Designing a minibinder against an HxlR family regulator

The target is an HxlR family transcriptional regulator from Streptomyces, possibly a single domain of it.

Target sequence: MGCTRVLDMNTCGVTAAITVIDGKWKTSLLWLLEAGPQRPGELRRQLPGLSEKVLTEALRAMEADGLVHREVHDVLPLKTVYSLTAFGRELSELLAPLSDWGHRHMEKQAAS

The starting minibinder, of 63 residues: SSELEKAMEKKGITVEDFEKFMRKAARLLERAVEQGKSPRAIETLINIILEYIKAFLKYVFES

Predicted starting complex, target first:
Amino acid sequence: MGCTRVLDMNTCGVTAAITVIDGKWKTSLLWLLEAGPQRPGELRRQLPGLSEKVLTEALRAMEADGLVHREVHDVLPLKTVYSLTAFGRELSELLAPLSDWGHRHMEKQAAS
Amino acid sequence: SSELEKAMEKKGITVEDFEKFMRKAARLLERAVEQGKSPRAIETLINIILEYIKAFLKYVFES
Repeated sequence: MGCTRVLDMNTCGVTAAITVIDGKWKTSLLWLLEAGPQRPGELRRQLPGLSEKVLTEALRAMEADGLVHREVHDVLPLKTVYSLTAFGRELSELLAPLSDWGHRHMEKQAAS
Repeated sequence: SSELEKAMEKKGITVEDFEKFMRKAARLLERAVEQGKSPRAIETLINIILEYIKAFLKYVFES
């Protein structure tokens, strides 16, 4: 990674592209999991364009960082369910107001 | 006063909204350190917060 300045993220396409894509799915997953525990298939169906491989990688990284909890139910076919930890919920709540700003502003400009 | 404040005003975003976000982010980081979260978890938290600030700045300065 040759980009070391925060303001250079948009001018260093390799770093920005990797960071934004990786962060985009993690943020989306945090928000989806606010509704409650979900299986990977349920999460994937709600995020068009997200491959099973990328979803699995994101969820494993989030588990390793303490943002989500993975539970394996051993009834019928084994199924994995992900849920937010308390730490993950705090992060999700932090990010929501910033998202609301952008959404509301874009709607306001479109209506003018 | 600052160029950031002017750009936020043009987008309908108050300085108070941004300051509230920054205070909450700082508190979350402080609690993560106090709770003994691993260095990796803290780095992930910092990176996500920085990514959001970068996206916010890009949006605010977009004409």

The site is largely helical. Target Phe87, Leu91, Leu94, Leu95, Leu98 and Trp101 form a hydrophobic strip, with acidic Asp65 and Glu90 nearby, and the binder meets it mainly through helices 2 and 3. All structures and binding changes here are predicted, and none is measured. Each trial makes substitutions in the current lead, the best binder so far.

1. Are A32Y and K54V tolerated without loss of affinity? No, predicted affinity falls. Binder Ala32 rests against target Phe87, while binder Lys54 has no steady partner. Tyrosine may crowd that spot, but the variant cannot be placed reliably enough to tell.

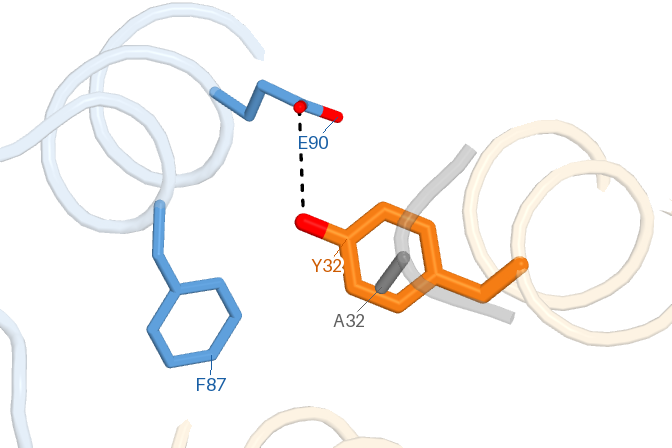
A32Y beside target Phe87 and Glu90, with the old side chain gray, the new one orange and target residues blue. Throughout, dashed lines are the polar contacts of just the one model drawn; the description keeps to bonds found in a majority of the models.

2. What consequence do A25R and L45Y have for binding? Predicted binding becomes much weaker. Binder Ala25 touches target Leu94, and binder Leu45 lies against target Phe87 and Leu91. The new contacts are uncertain, but a charge and a bulky phenol plausibly fit this greasy surface poorly.

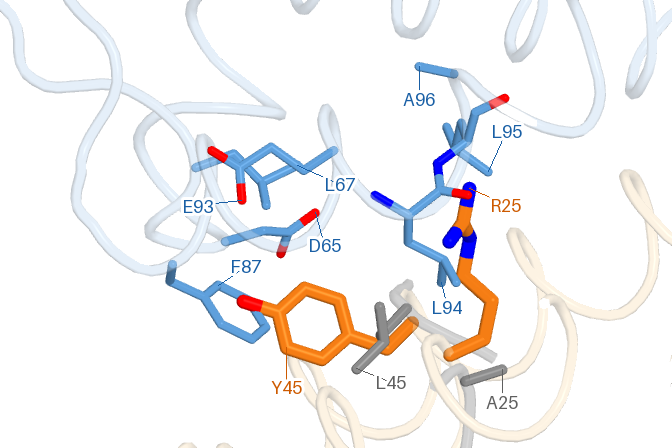
L45Y and A25R overlaid on the earlier pose, near target Leu67, Phe87 and Leu94.

3. Are K11Q, G12Y and L28V expected to increase affinity? No; a decrease is expected. Of the replaced residues, only Leu28 is well engaged, meeting target Phe87, Glu90 and Leu91. Valine may fall short of them, though no dependable structure shows this.

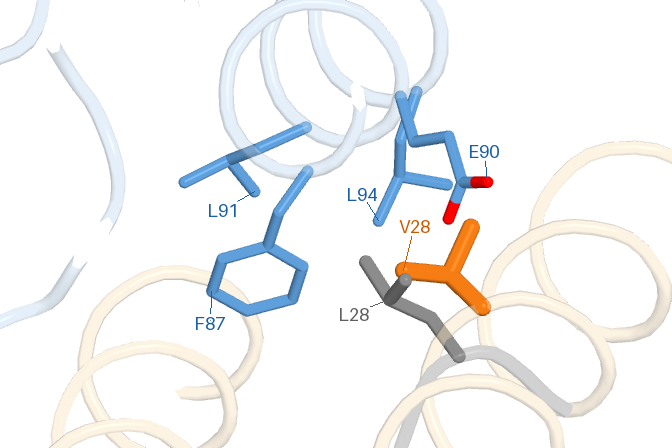
L28V with target Phe87, Glu90, Leu91 and Leu94.

4. How does binding fare with D17W, I49W and L57R? It is predicted to be impaired. Binder Ile49 sits against target Leu94, binder Leu57 grazes target Leu7, and binder Asp17 has no lasting contact. Tryptophan could be too bulky at 49, but the variant's arrangement is unresolved.

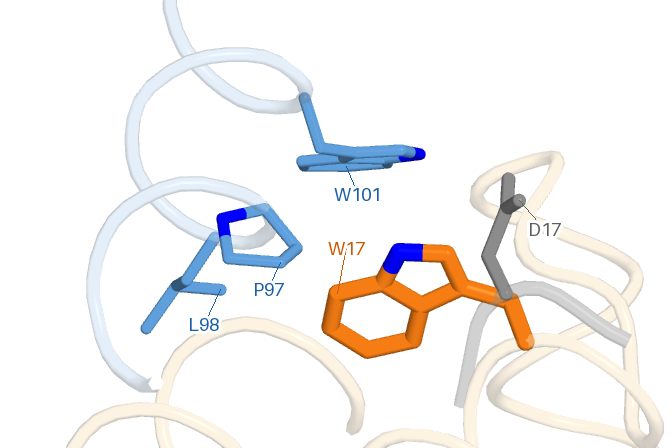
D17W near target Pro97, Leu98 and Trp101.

5. Does affinity hold up under K11H, A25F and R31K? No, a loss is predicted. Binder Arg31 forms a salt bridge with target Glu90, and lysine keeps the charge with less reach. Phenylalanine at 25 could also crowd target Leu94. Without a reliable pose, both remain inferences.

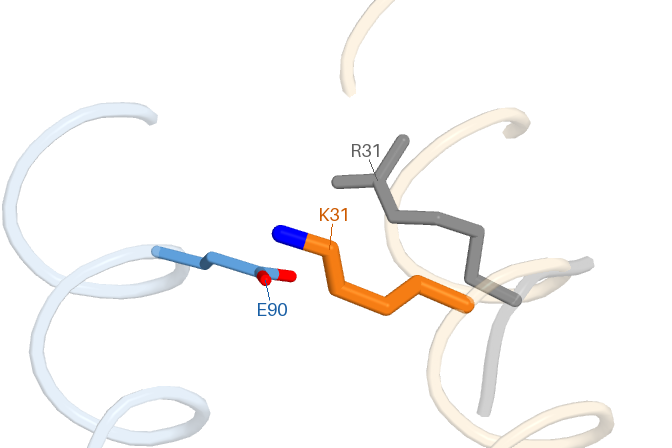
R31K overlaid on the earlier pose, beside target Glu90.

6. What do I13P and F56Y do to binding? Modelled binding weakens. The binder's loop residue Ile13 touches target Trp101, and binder Phe56 meets target Leu98 and Trp101. Proline may distort the loop, or the added hydroxyl may resist burial; where either ends up is unclear.

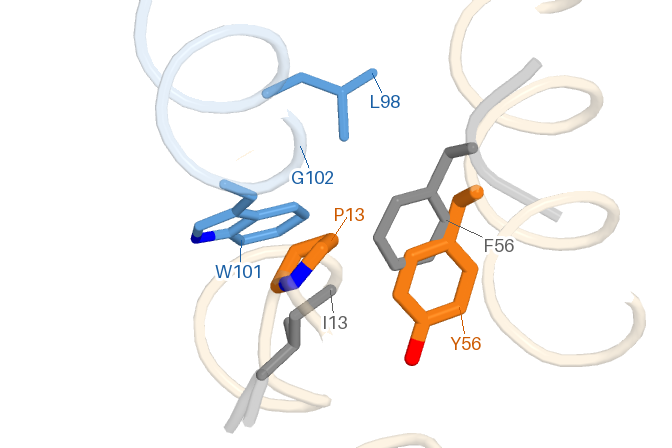
F56Y and I13P overlaid on the earlier pose, near target Leu98 and Trp101.

7. Should I13V and K37F raise affinity? Yes, an increase is expected, and this variant becomes the current lead. Both loop positions keep their partners, target Trp101 and Phe87 respectively, and a phenyl ring plausibly suits the latter better than lysine does, though neither substitution is tested alone. Binder Phe21 gains target Leu95, and binder Ile48 and Glu51 reach target Thr27. Binder Leu45 loses target Leu91, and binder Tyr52 loses target Trp31.

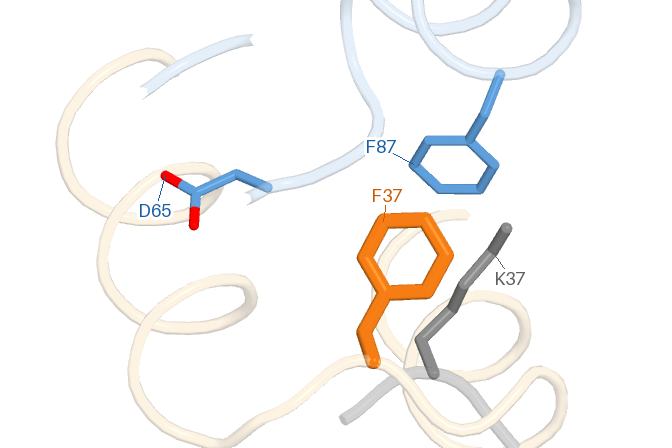
K37F with target Asp65 and Phe87.

8. What is the binding outcome of F18M, A32L and R40H? Severely impaired binding is predicted. Binder Phe18 and Arg40 make little or no target contact, whereas binder Ala32 adjoins target Phe87. As in trial 1, enlarging that alanine may cause crowding, although no clear complex emerges.

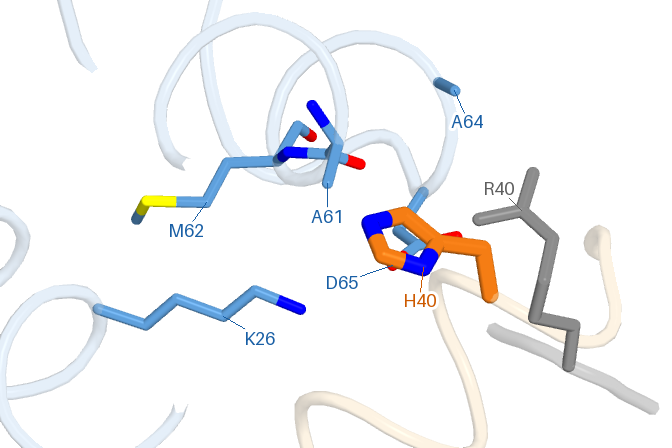
R40H overlaid on the earlier pose, near target Lys26, Ala64 and Asp65.

9. Can the binder take A25N and Y59L without losing affinity? No, predicted affinity drops sharply. Binder Ala25 faces target Leu94, and binder Tyr59 leans on target Trp101 and His105. The new geometry is uncertain, but a polar amide beside leucine and the loss of an aromatic ring could both cost binding.

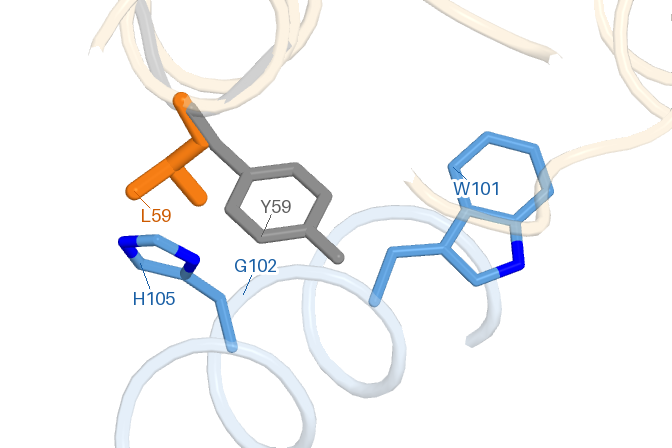
Y59L overlaid on the earlier pose, near target Trp101 and His105.

10. What effect do Y52V and Y59F have on binding? Computed binding becomes weaker. Binder Tyr52 spans target Thr27, Leu95 and Leu98, a surface valine probably cannot cover, while position 59 loses only a hydroxyl. No trustworthy pose is available to help separate the effects.

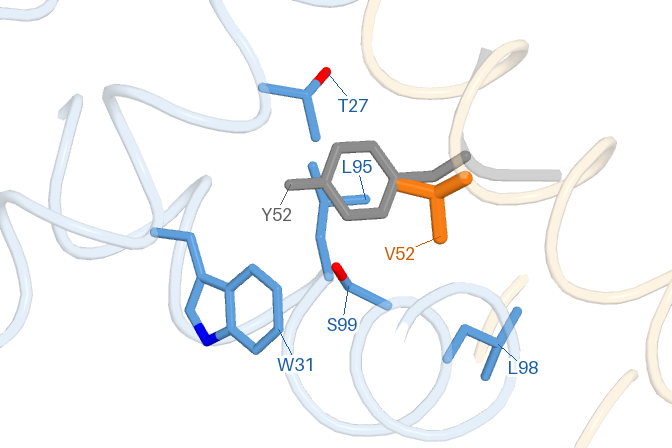
Y52V with target Thr27, Leu95 and Leu98.

11. Are F21L, I48V and F56L expected to increase affinity? No; a large decrease is expected. Binder Phe21 and Phe56 together cover target Leu94, Leu95, Leu98 and Trp101, and binder Ile48 meets target Thr27 and Leu91. Shrinking them all probably leaves gaps, though the variant has no well-defined placement.

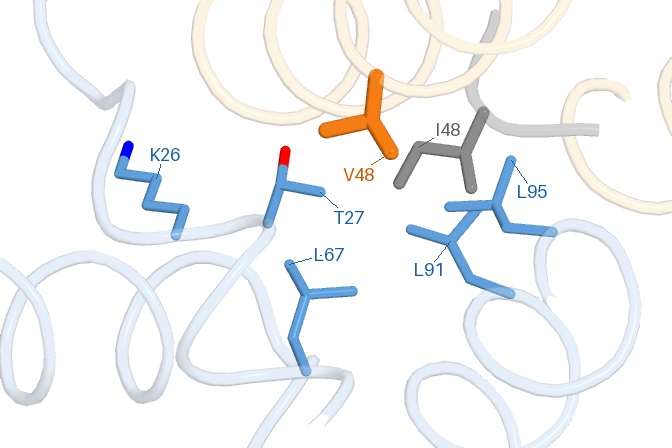
I48V with target Thr27, Leu67 and Leu91.

12. How does binding respond to F21D and A25I? It is predicted to be greatly impaired. Binder Phe21 nestles among target Leu94, Leu95 and Leu98, where a carboxylate would be costly to bury. The new contacts are unknown, but this is also another unfavorable variant that enlarges binder Ala25.

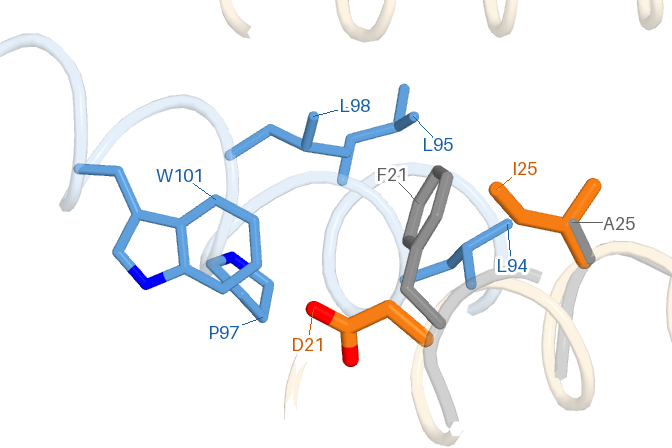
F21D and A25I overlaid on the earlier pose, near target Leu94, Leu95 and Leu98.

13. Are D17L, L28F and F56L tolerated without loss of affinity? No, modelled affinity declines. Binder Phe28 keeps the partners leucine had, and binder Leu17 only brushes target Pro97 and Trp101. Binder Leu56 retains target Trp101 but loses Leu98, and binder Glu51 leaves target Thr27. The thinner packing may explain the decline.

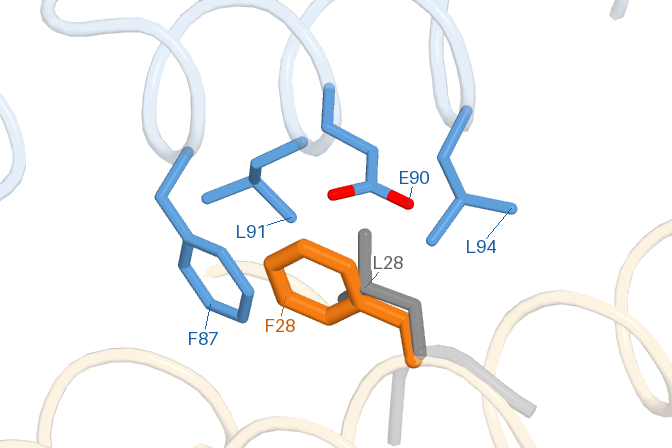
L28F with target Phe87, Glu90, Leu91 and Leu94.

14. What consequence do K11S, R40H and F56Q have for binding? Predicted binding becomes weaker. Binder positions 11 and 40 stay peripheral, while Gln56 keeps target Leu98 but loses Trp101. The binder shifts, and its Tyr52 gains a hydrogen bond to the target's Leu95 backbone. That apparently fails to offset binder Phe21, Ala25 and Ile48 parting from target Leu95, Leu94 and Thr27, respectively.

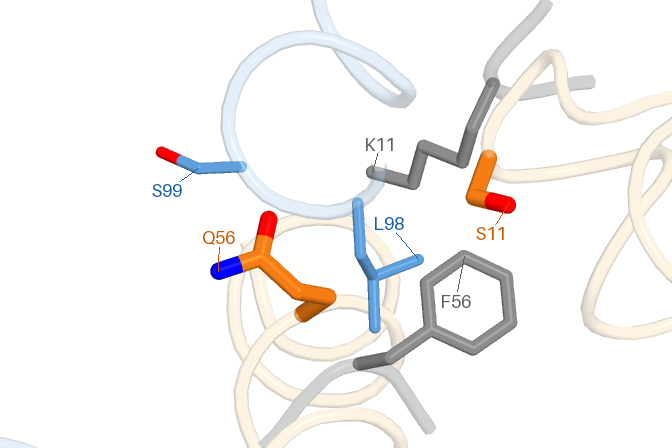
F56Q and K11S with target Leu98 and Ser99, the old binder overlaid on the new pose.

15. Should T44H and E51L raise affinity? No; a decrease is expected. Binder Thr44 hydrogen-bonds to target Asp65, and binder Glu51 touches target Thr27. Histidine may not reproduce the small hydroxyl's bonding geometry, but the modelled complex is too uncertain to confirm it.

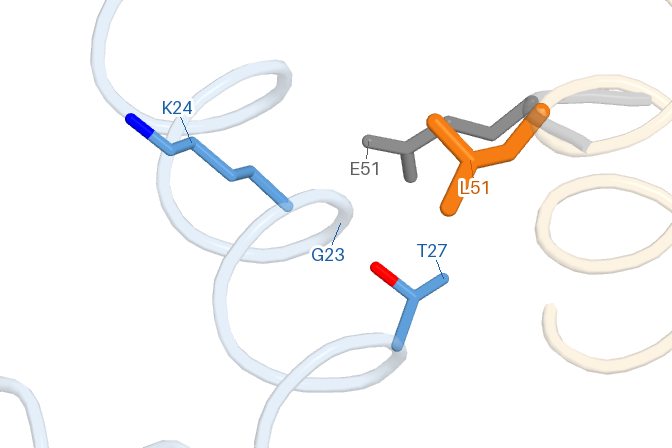
E51L overlaid on the earlier pose, near target Lys24 and Thr27.

16. What is the binding outcome of L45I, I48M and Y59W? Greatly improved binding is predicted, and all three enter the current lead. Where binder Ile48 met target Thr27 and Leu91, the longer, flexible methionine reaches target Lys26, Leu30, Leu67 and Leu91. Binder Trp59 keeps target Trp101 and trades His105 for Leu98, while binder Ile45 keeps target Phe87 but loses Leu67. The pose shifts, giving binder Asp17 a salt bridge with target Arg104 and binder Tyr52 a hydrogen bond to the target's Ala96 backbone. Binder Phe21 exchanges target Leu98 for Trp101, and binder Glu51 and Tyr52 leave target Thr27. Packing and polar pairing probably both help, but no single substitution can be credited.

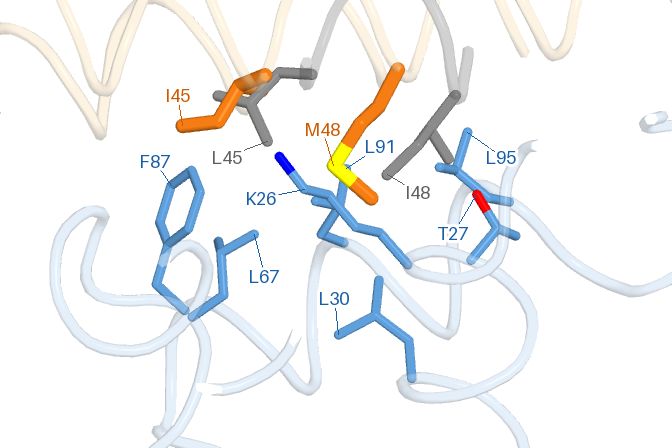
I48M and L45I with target Lys26, Leu30, Leu67, Phe87 and Leu91.

17. Does affinity hold up under F21W and Y52E? No, a loss is predicted. Binder Trp21 hydrogen-bonds to the target's Leu94 backbone and trades target Leu95 and Trp101 for Leu98. Binder Glu52 bonds to target Ser99 but gives up tyrosine's hydrogen bonds to target Ala96 and Trp101 and its packing against Leu98. The salt bridge to target Arg104 also disappears, so the new bonds seem insufficient compensation.

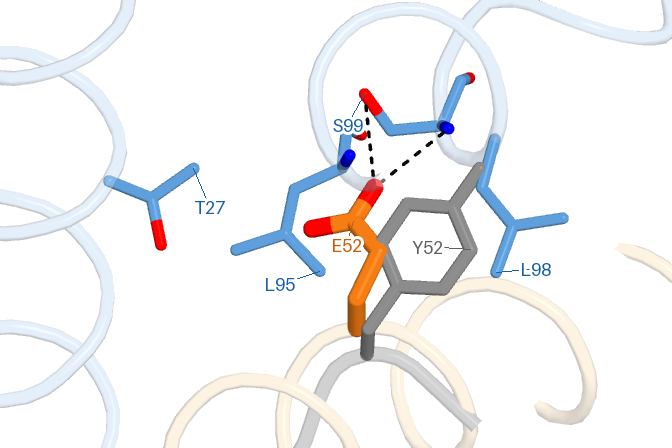
Y52E with target Leu95, Leu98 and Ser99, the old binder overlaid on the new pose.

18. What do F21W and F56Q do to binding? Computed binding weakens. Binder Trp21 again bonds to the target's Leu94 backbone, and binder Gln56 still touches target Leu98. However, binder positions 21, 52, 56 and 59 all lose interactions with target Trp101, and the bridge to target Arg104 breaks. Loosening this aromatic cluster is a plausible cause.

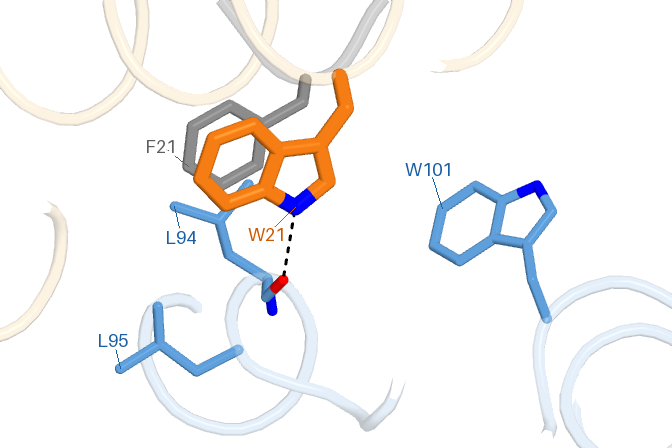
F21W with target Leu94, Leu95 and Trp101.

The best design overall comes from trial 16. It carries I13V, K37F, L45I, I48M and Y59W, has a confidently modelled interface, and is predicted to bind far better than the start.

Final sequence: SSELEKAMEKKGVTVEDFEKFMRKAARLLERAVEQGFSPRAIETIINMILEYIKAFLKWVFES

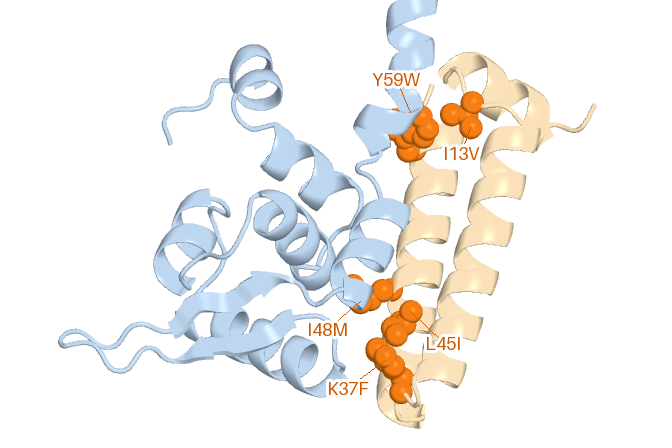
The final complex, with the target pale blue, the binder pale orange and side chains changed from the start as orange spheres.

What does this target want from a binder? The predictions favor broad hydrophobic coverage, with aromatic binder residues Phe21, Tyr52, Phe56 and Trp59 over the target stretch from Leu94 to Trp101, assisted by binder Val13. Around target Phe87 they favor nonpolar binder Leu28, Phe37 and Ile45, with a flexible Met48 extending toward target Leu30 and Leu67. Polar pairs complete the modelled interface: binder Asp17, Arg31 and Thr44 with target Arg104, Glu90 and Asp65, respectively.

Because substitutions come in groups, rules for single positions are inferences. Within that limit, the predictions favor keeping binder Ala25 and Ala32 small and retaining phenylalanine at 21 and 56. They argue against shortening the main packing side chains, putting charge against the target's leucines, or giving up contact with target Trp101 for a new hydrogen bond.